# Mutating a minibinder against ribosome hibernation promoting factor

The target was ribosome hibernation promoting factor from Gammaproteobacteria.

Target sequence: MKIRISGHHVEITEGIKQSIENKFAKISKHYPSIMAIDSTITVEPHQQKLEVTTHYEGTKVTVNASDKQLYAAIAKVAKKLQVALARRKGVLSAKLNEKYVVKQSNLYQPA

Starting minibinder: MEIEVTQYDENGRPITREIIKVSENERISKYYDRGRLVRVTTYRKKNGEWEIVKIKRYKSEENQ

All structures and binding outcomes here were computed, and none rests on a measurement.

## 1. Q7->T/E10->K/V22->I

The binder mutations Q7->T/E10->K/V22->I left predicted binding about level with the starting design, which remained the working design. The smaller T7 lay against target I12, as the glutamine had, and position 10 stayed against target H9 despite its reversed charge. Binder I22 reached target E21 more fully than valine, and binder Y8 gained a backbone hydrogen bond to target H9. These added contacts brought no net benefit.

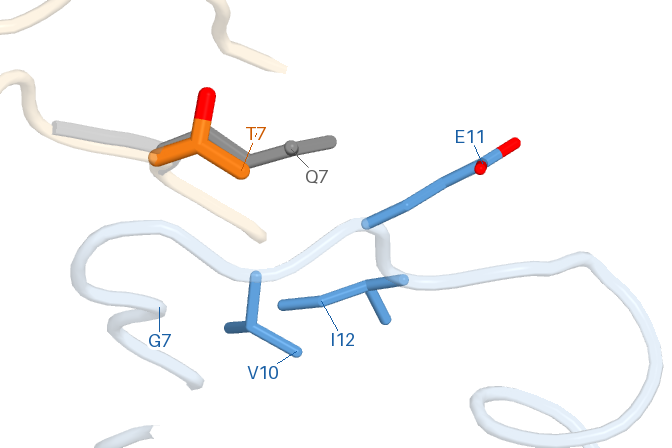
Binder Q7->T, with the old side chain in gray, the new one in orange, and target G7, V10, E11 and I12 in blue. Throughout, dashed lines are the polar contacts of just the one model drawn; the description keeps to bonds found in a majority of the models.

## 2. E2->F/Y8->L

The mutant E2->F/Y8->L came out far behind in the prediction and was dropped. Both positions lay in the binder's first strand, which paired with the target's N-terminal strand through backbone hydrogen bonds. Binder E2 had formed a salt bridge with target K2, while Y8 had rested on target S6 and H8. The mutant could not be placed reliably, so the missing negative charge and the loss of the ring at position 8 were only possible causes.

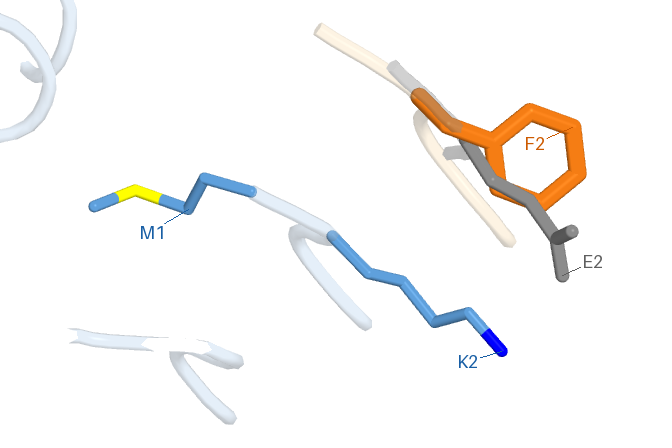
Binder E2->F beside target M1 and K2.

## 3. M1->D/V5->I/E18->V

With M1->D/V5->I/E18->V, predicted binding was much weaker, and the working design stood. Binder M1 had touched target M1, I3 and E21, and V5 had sat among target I5, I12 and K17. Binder E18, in the second strand, had made a salt bridge to target K17, though it also lay near the like-charged target E14. Valine could not supply that bridge, but with no dependable model of the complex, the three effects could not be separated.

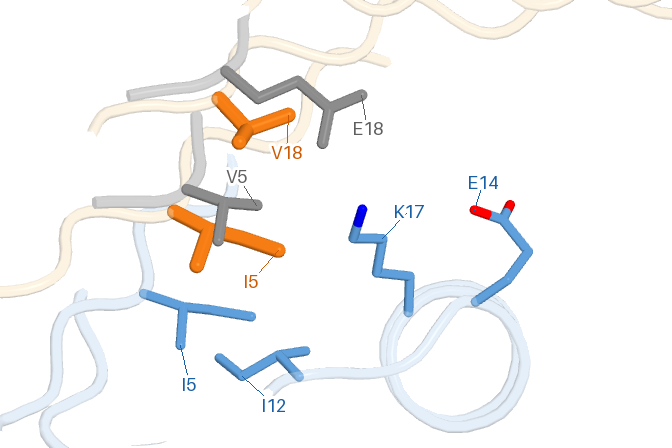
Binder V5->I/E18->V with target I5, I12, E14 and K17.

## 4. E4->M/D9->V

E4->M/D9->V was predicted to be very harmful and was not kept. Binder E4 had bonded to the backbone of target I3 and I5, while its side chain lay along target R4 and paired with target K2. Binder D9, in a loop, had only grazed target H9. No trustworthy bound arrangement emerged. Removing an acid beside two basic target residues was a plausible cost, although valine may also have disturbed the loop.

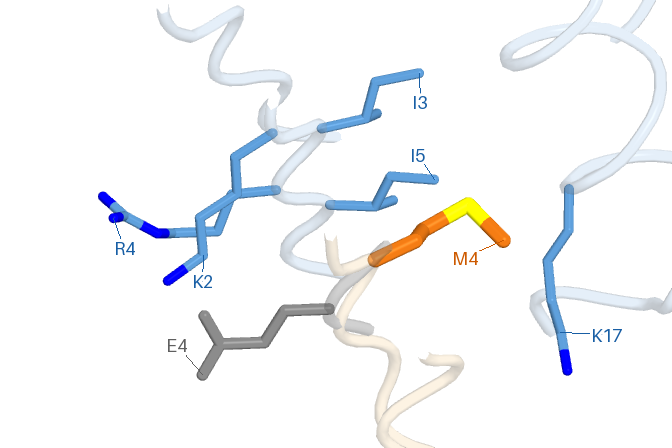
Binder E4->M, overlaid on the working design's pose, with target K2, I3, R4, I5 and K17.

## 5. M1->N/Q7->T/E10->K

The mutant M1->N/Q7->T/E10->K came out ahead in the prediction and became the working design. Binder N1 traded methionine's packing for a hydrogen bond to the backbone of target M1, a reasonable role for a polar amide at a chain end. T7 only brushed target G7, V10 and I12, K10 lay against target H9, and binder Y8 gained a backbone hydrogen bond to that histidine. Mutant 1 had shared Q7->T/E10->K without benefit, which pointed toward N1, but it also differed at position 22, so the asparagine's effect was not isolated.

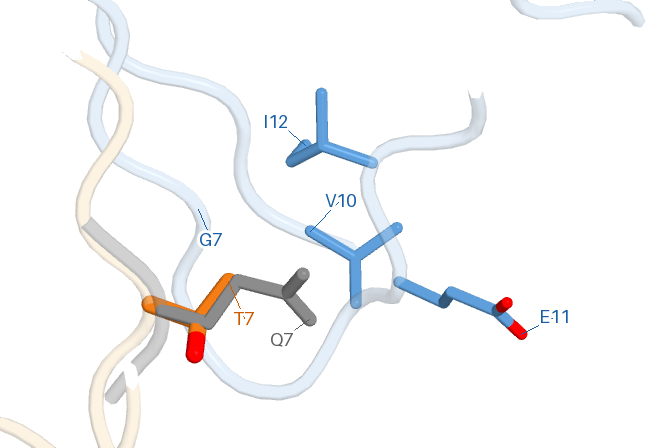
Binder Q7->T near target G7, V10, E11 and I12.

## 6. E4->R/V5->F/E18->T

By the model, E4->R/V5->F/E18->T was far less likely to bind than the new working design, and it was discarded. Its position on the target was too uncertain to assign contacts. Binder E4 and E18 had been the acidic partners of target K2 and K17, a part neither arginine nor threonine could play. Phenylalanine may also have been too bulky for the space that V5 had filled beside target I5 and I12.

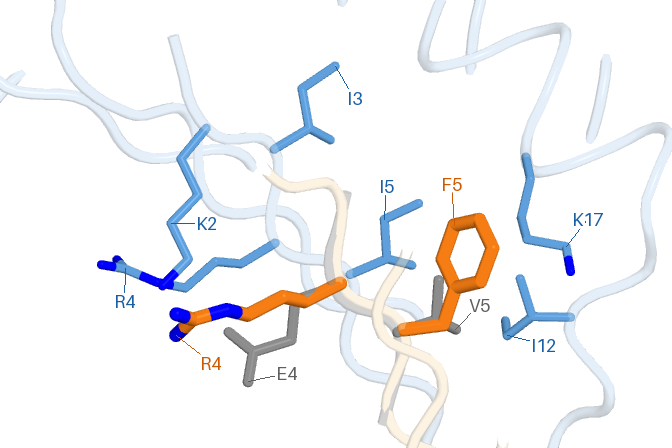
Binder E4->R/V5->F, superimposed on the working design's pose, with target K2, R4, I5, I12 and K17.

## 7. V5->I/I20->V

V5->I/I20->V was inferior by the score, so the working design was unchanged. Isoleucine at binder position 5 met the same target residues as valine, I5, I12 and K17, so its extra carbon found no new partner. In the binder's second strand, shortening I20 ended a faint contact with target K17. Either crowding at position 5 or poorer coverage of the lysine could have accounted for the decline.

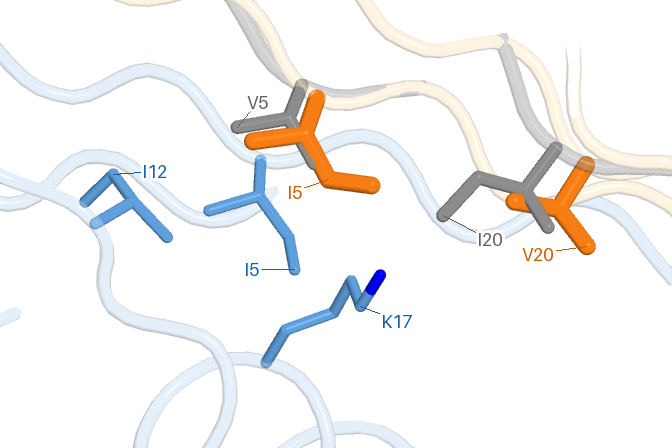
Binder V5->I/I20->V with target I5, I12 and K17.

## 8. I3->Q/T6->N/Y8->F

Predicted binding was far weaker for I3->Q/T6->N/Y8->F, which was set aside. Binder I3 had nestled against target I3 and E21, whereas the polar glutamine hardly reached them. N6 and F8 preserved their backbone hydrogen bonds, and F8 still touched target H8 but no longer target S6. Backbone pairing alone thus seemed insufficient. Lost packing may have mattered, as may asparagine's lower tendency to form a strand.

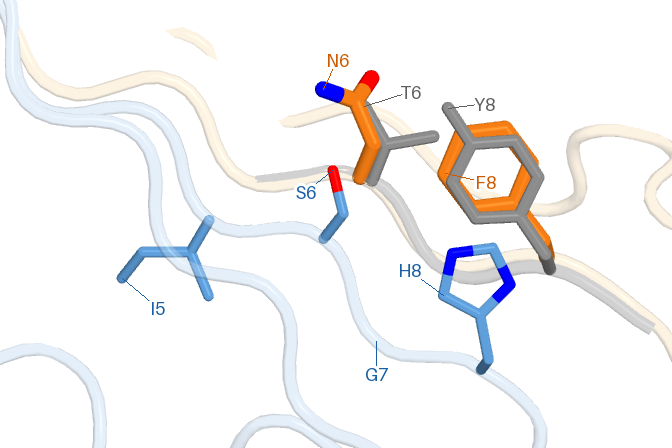
Binder T6->N/Y8->F along target I5, S6, G7 and H8.

## 9. T7->L/Y8->N

The pair T7->L/Y8->N fell far behind in the prediction and was not carried forward. Leucine made fuller contact with target G7 and I12 than threonine had. N8 held on to target G7 and H8, but lost tyrosine's contact with target S6 and the backbone bond to target H9. Binder N1 and K10 also let go of target M1 and H9, although V22 settled against target E21. Loosening at both ends of the paired strand probably outweighed the added packing.

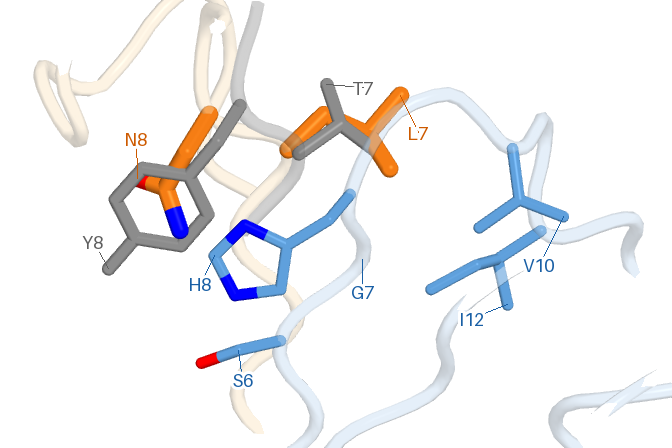
Binder T7->L/Y8->N with target S6, G7, H8, V10 and I12.

## 10. N1->M/K10->S/I20->M

N1->M/K10->S/I20->M was far inferior by the score and was rejected. The restored binder methionine leaned on target I3 and E21 but gave up asparagine's hydrogen bond to target M1. The short S10 scarcely reached target H9, and M20 was as marginal to target K17 as isoleucine had been. As in mutant 9, the contacts flanking the first strand were diminished, again suggesting that they helped hold it in place.

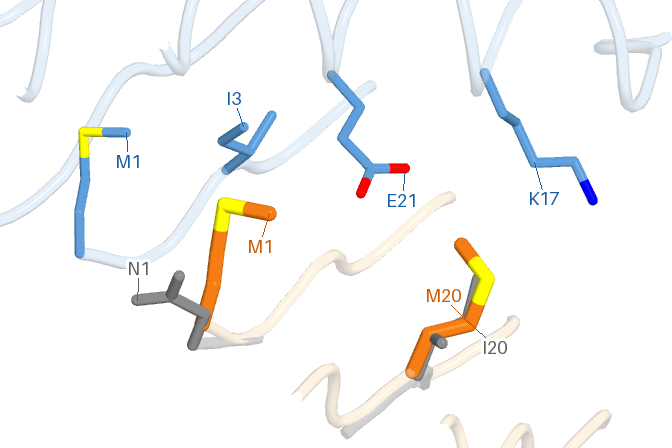
Binder N1->M/I20->M with target M1, I3, K17 and E21.

## 11. I3->L/T6->P/K10->E

The mutations I3->L/T6->P/K10->E made binding much less likely by the model, and none was retained. No reliable complex was obtained. Binder T6 had made backbone hydrogen bonds with target I5 and G7, and proline, which lacks an amide hydrogen, would be expected to interrupt that pairing. The other mutations altered side chains that had rested on target I3 and H9, so proline could not be blamed alone.

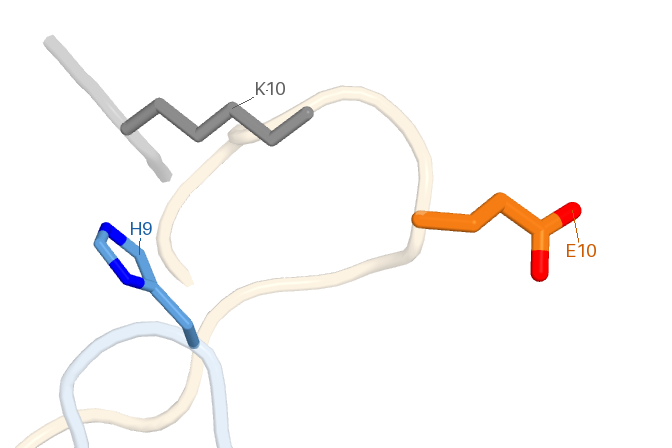
Binder K10->E, laid over the working design's pose, beside target H9.

## 12. E2->D/T6->S/T7->R

E2->D/T6->S/T7->R was predicted to be harmful, and the working design stayed. Binder D2 and S6 kept the backbone pairing, but the shorter aspartate lost both packing and the salt bridge with target K2. R7 hydrogen-bonded to the backbone of target V10 and touched target E11. Elsewhere, binder N1 lost its bond to target M1, binder I3 its contact with target I3, and binder E4 its bridge to target K2. Reach as well as charge may therefore have mattered at position 2.

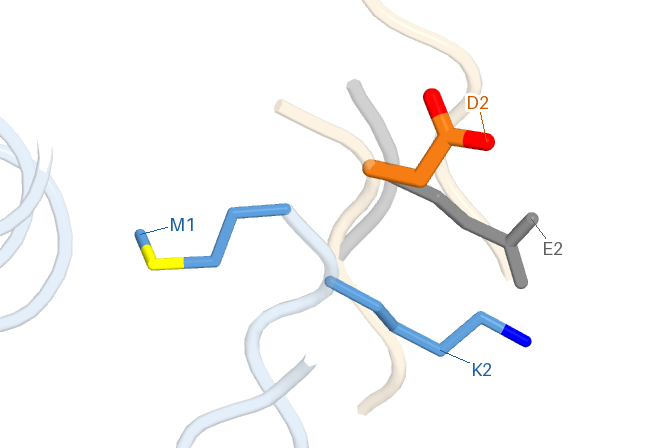
Binder E2->D next to target M1 and K2.

## 13. N1->M/V5->I

With N1->M/V5->I, predicted binding was weaker, and the mutant was dropped. Methionine exchanged the hydrogen bond to target M1 for packing against target I3, E21 and A25, while binder I5 kept valine's partners. Binder E18 and V22 gained packing with target K17 and E21, respectively, and binder R27 gained a salt bridge to target E14. These additions did not explain the result, though each mutation had already appeared in unfavorable combinations.

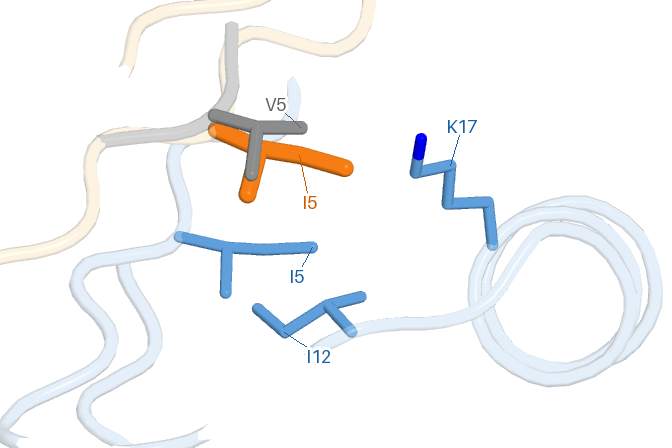
Binder V5->I among target I5, I12 and K17.

## 14. V22->I/Y43->K

With V22->I/Y43->K, predicted binding was stronger, and this mutant became the working design. Binder position 22 only skimmed target E21, before and after. Y43, in the binder's fourth strand, had lightly touched target E14, and K43 made no lasting contact with the target. Direct contacts thus did not account for the gain. A longer-range attraction between lysine and the acidic target E14 was conceivable, as was a change in the binder's own packing, but neither mutation was tested alone.

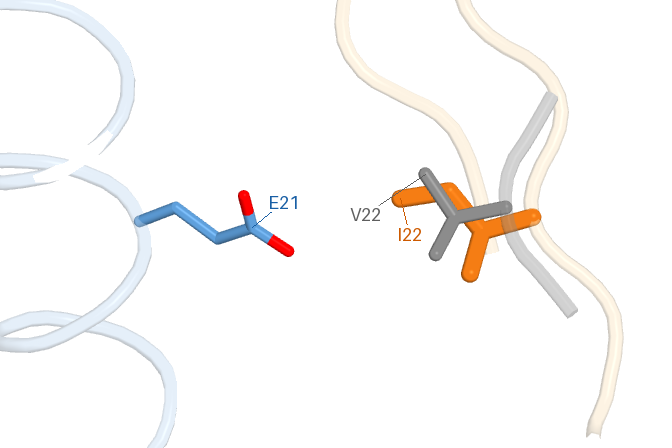
Binder V22->I near target E21.

## 15. E2->A/D9->I/R27->Q

E2->A/D9->I/R27->Q came out far behind the updated working design in the prediction and was discarded. Binder E2 had formed a salt bridge with target K2, and R27, in the third strand, had formed one with target E21. Binder D9 had made only glancing contact with target H9. The model gave no convincing placement for the mutant. Neutralizing both bridging residues was a likely cost, though a hydrophobic residue in the loop could have contributed.

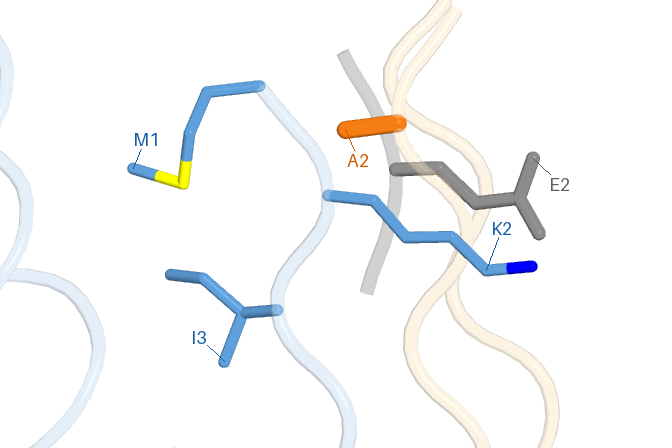
Binder E2->A, overlaid on the working design's pose, with target M1, K2 and I3.

## 16. E4->R/Y8->F

The mutant E4->R/Y8->F was less likely to bind, by the model, and was not adopted. Binder R4 maintained the backbone bonds to target I3 and I5 but lost glutamate's packing and salt bridge with target K2. Binder E2 lost its bridge to that lysine too. F8 reproduced tyrosine's contacts from target S6 through H9. The charge reversal was thus the likelier cause, although a role for the tyrosine hydroxyl could not be excluded.

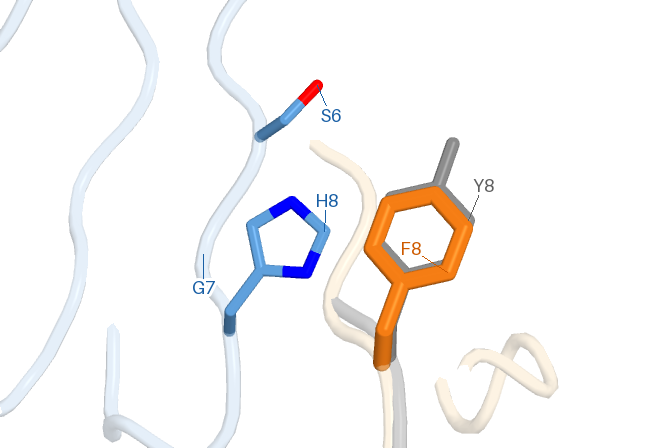
Binder Y8->F beside target S6, G7 and H8.

## 17. V5->A/Y8->S

V5->A/Y8->S proved inferior by the score, leaving the working design in place. Alanine still touched target I12 but fell short of target I5 and K17. Serine kept the backbone pairing and added a hydrogen bond to the backbone of target G7, yet lacked the ring's packing against target S6 and H8. Binder T7 gained packing with target I12, while binder I3 and E4 lost theirs with target I3 and K2. The smaller side chains apparently left too much target surface uncovered.

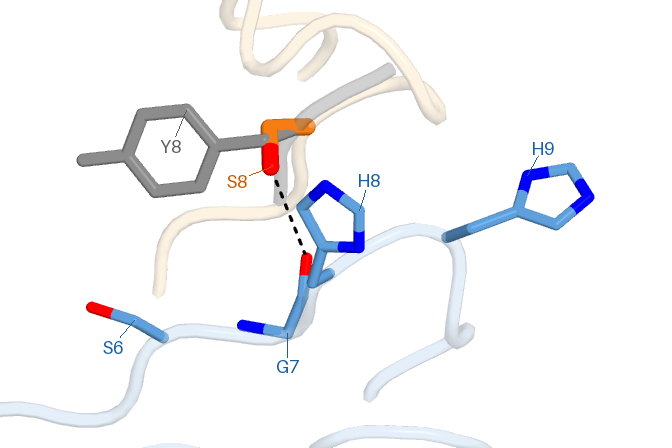
Binder Y8->S with target S6, G7, H8 and H9.

## The resulting design

The best design overall was mutant 14, which carried M1->N/Q7->T/E10->K from mutant 5 together with V22->I/Y43->K. Its predicted binding was far stronger than that of the starting design, and its interface was modelled with confidence.

Final sequence: NEIEVTTYDKNGRPITREIIKISENERISKYYDRGRLVRVTTKRKKNGEWEIVKIKRYKSEENQ

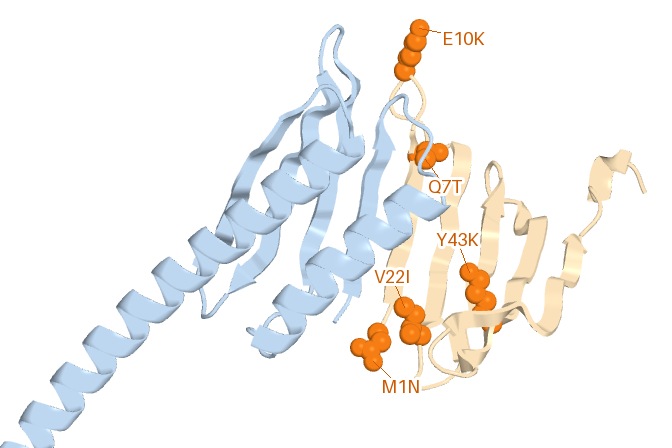
The final complex, with the target in pale blue, the binder in pale orange, and side chains that differ from the start as orange spheres.

## What the target wanted from a binder

The predictions favored a binder strand paired with the target's N-terminal stretch, M1 to H9, through the backbone of binder positions 2, 4, 6 and 8. Because mutations always came in groups, the side-chain preferences were inferences. Glutamates at binder positions 2 and 4 suited target K2. Hydrophobic isoleucine at 3 covered target I3, valine at 5 fitted among target I5, I12 and K17, and an aromatic ring at 8, tyrosine in every working design, covered target S6 and H8.

At the strand's ends, the predictions favored asparagine at 1 for a hydrogen bond to target M1, and a long side chain such as lysine at 10 against target H9. Binder E18 and R27 supplied opposite charges for K17 and E21 on the target's helix.

The changes to avoid, by the model, were removing or reversing the bridging charges, shortening E2, making position 3 polar, enlarging or shrinking V5, replacing the strand-friendly T6 with proline, asparagine or serine, and giving up the ring at 8. Both mutants with a hydrophobic residue in place of binder D9 also fared very poorly in the prediction.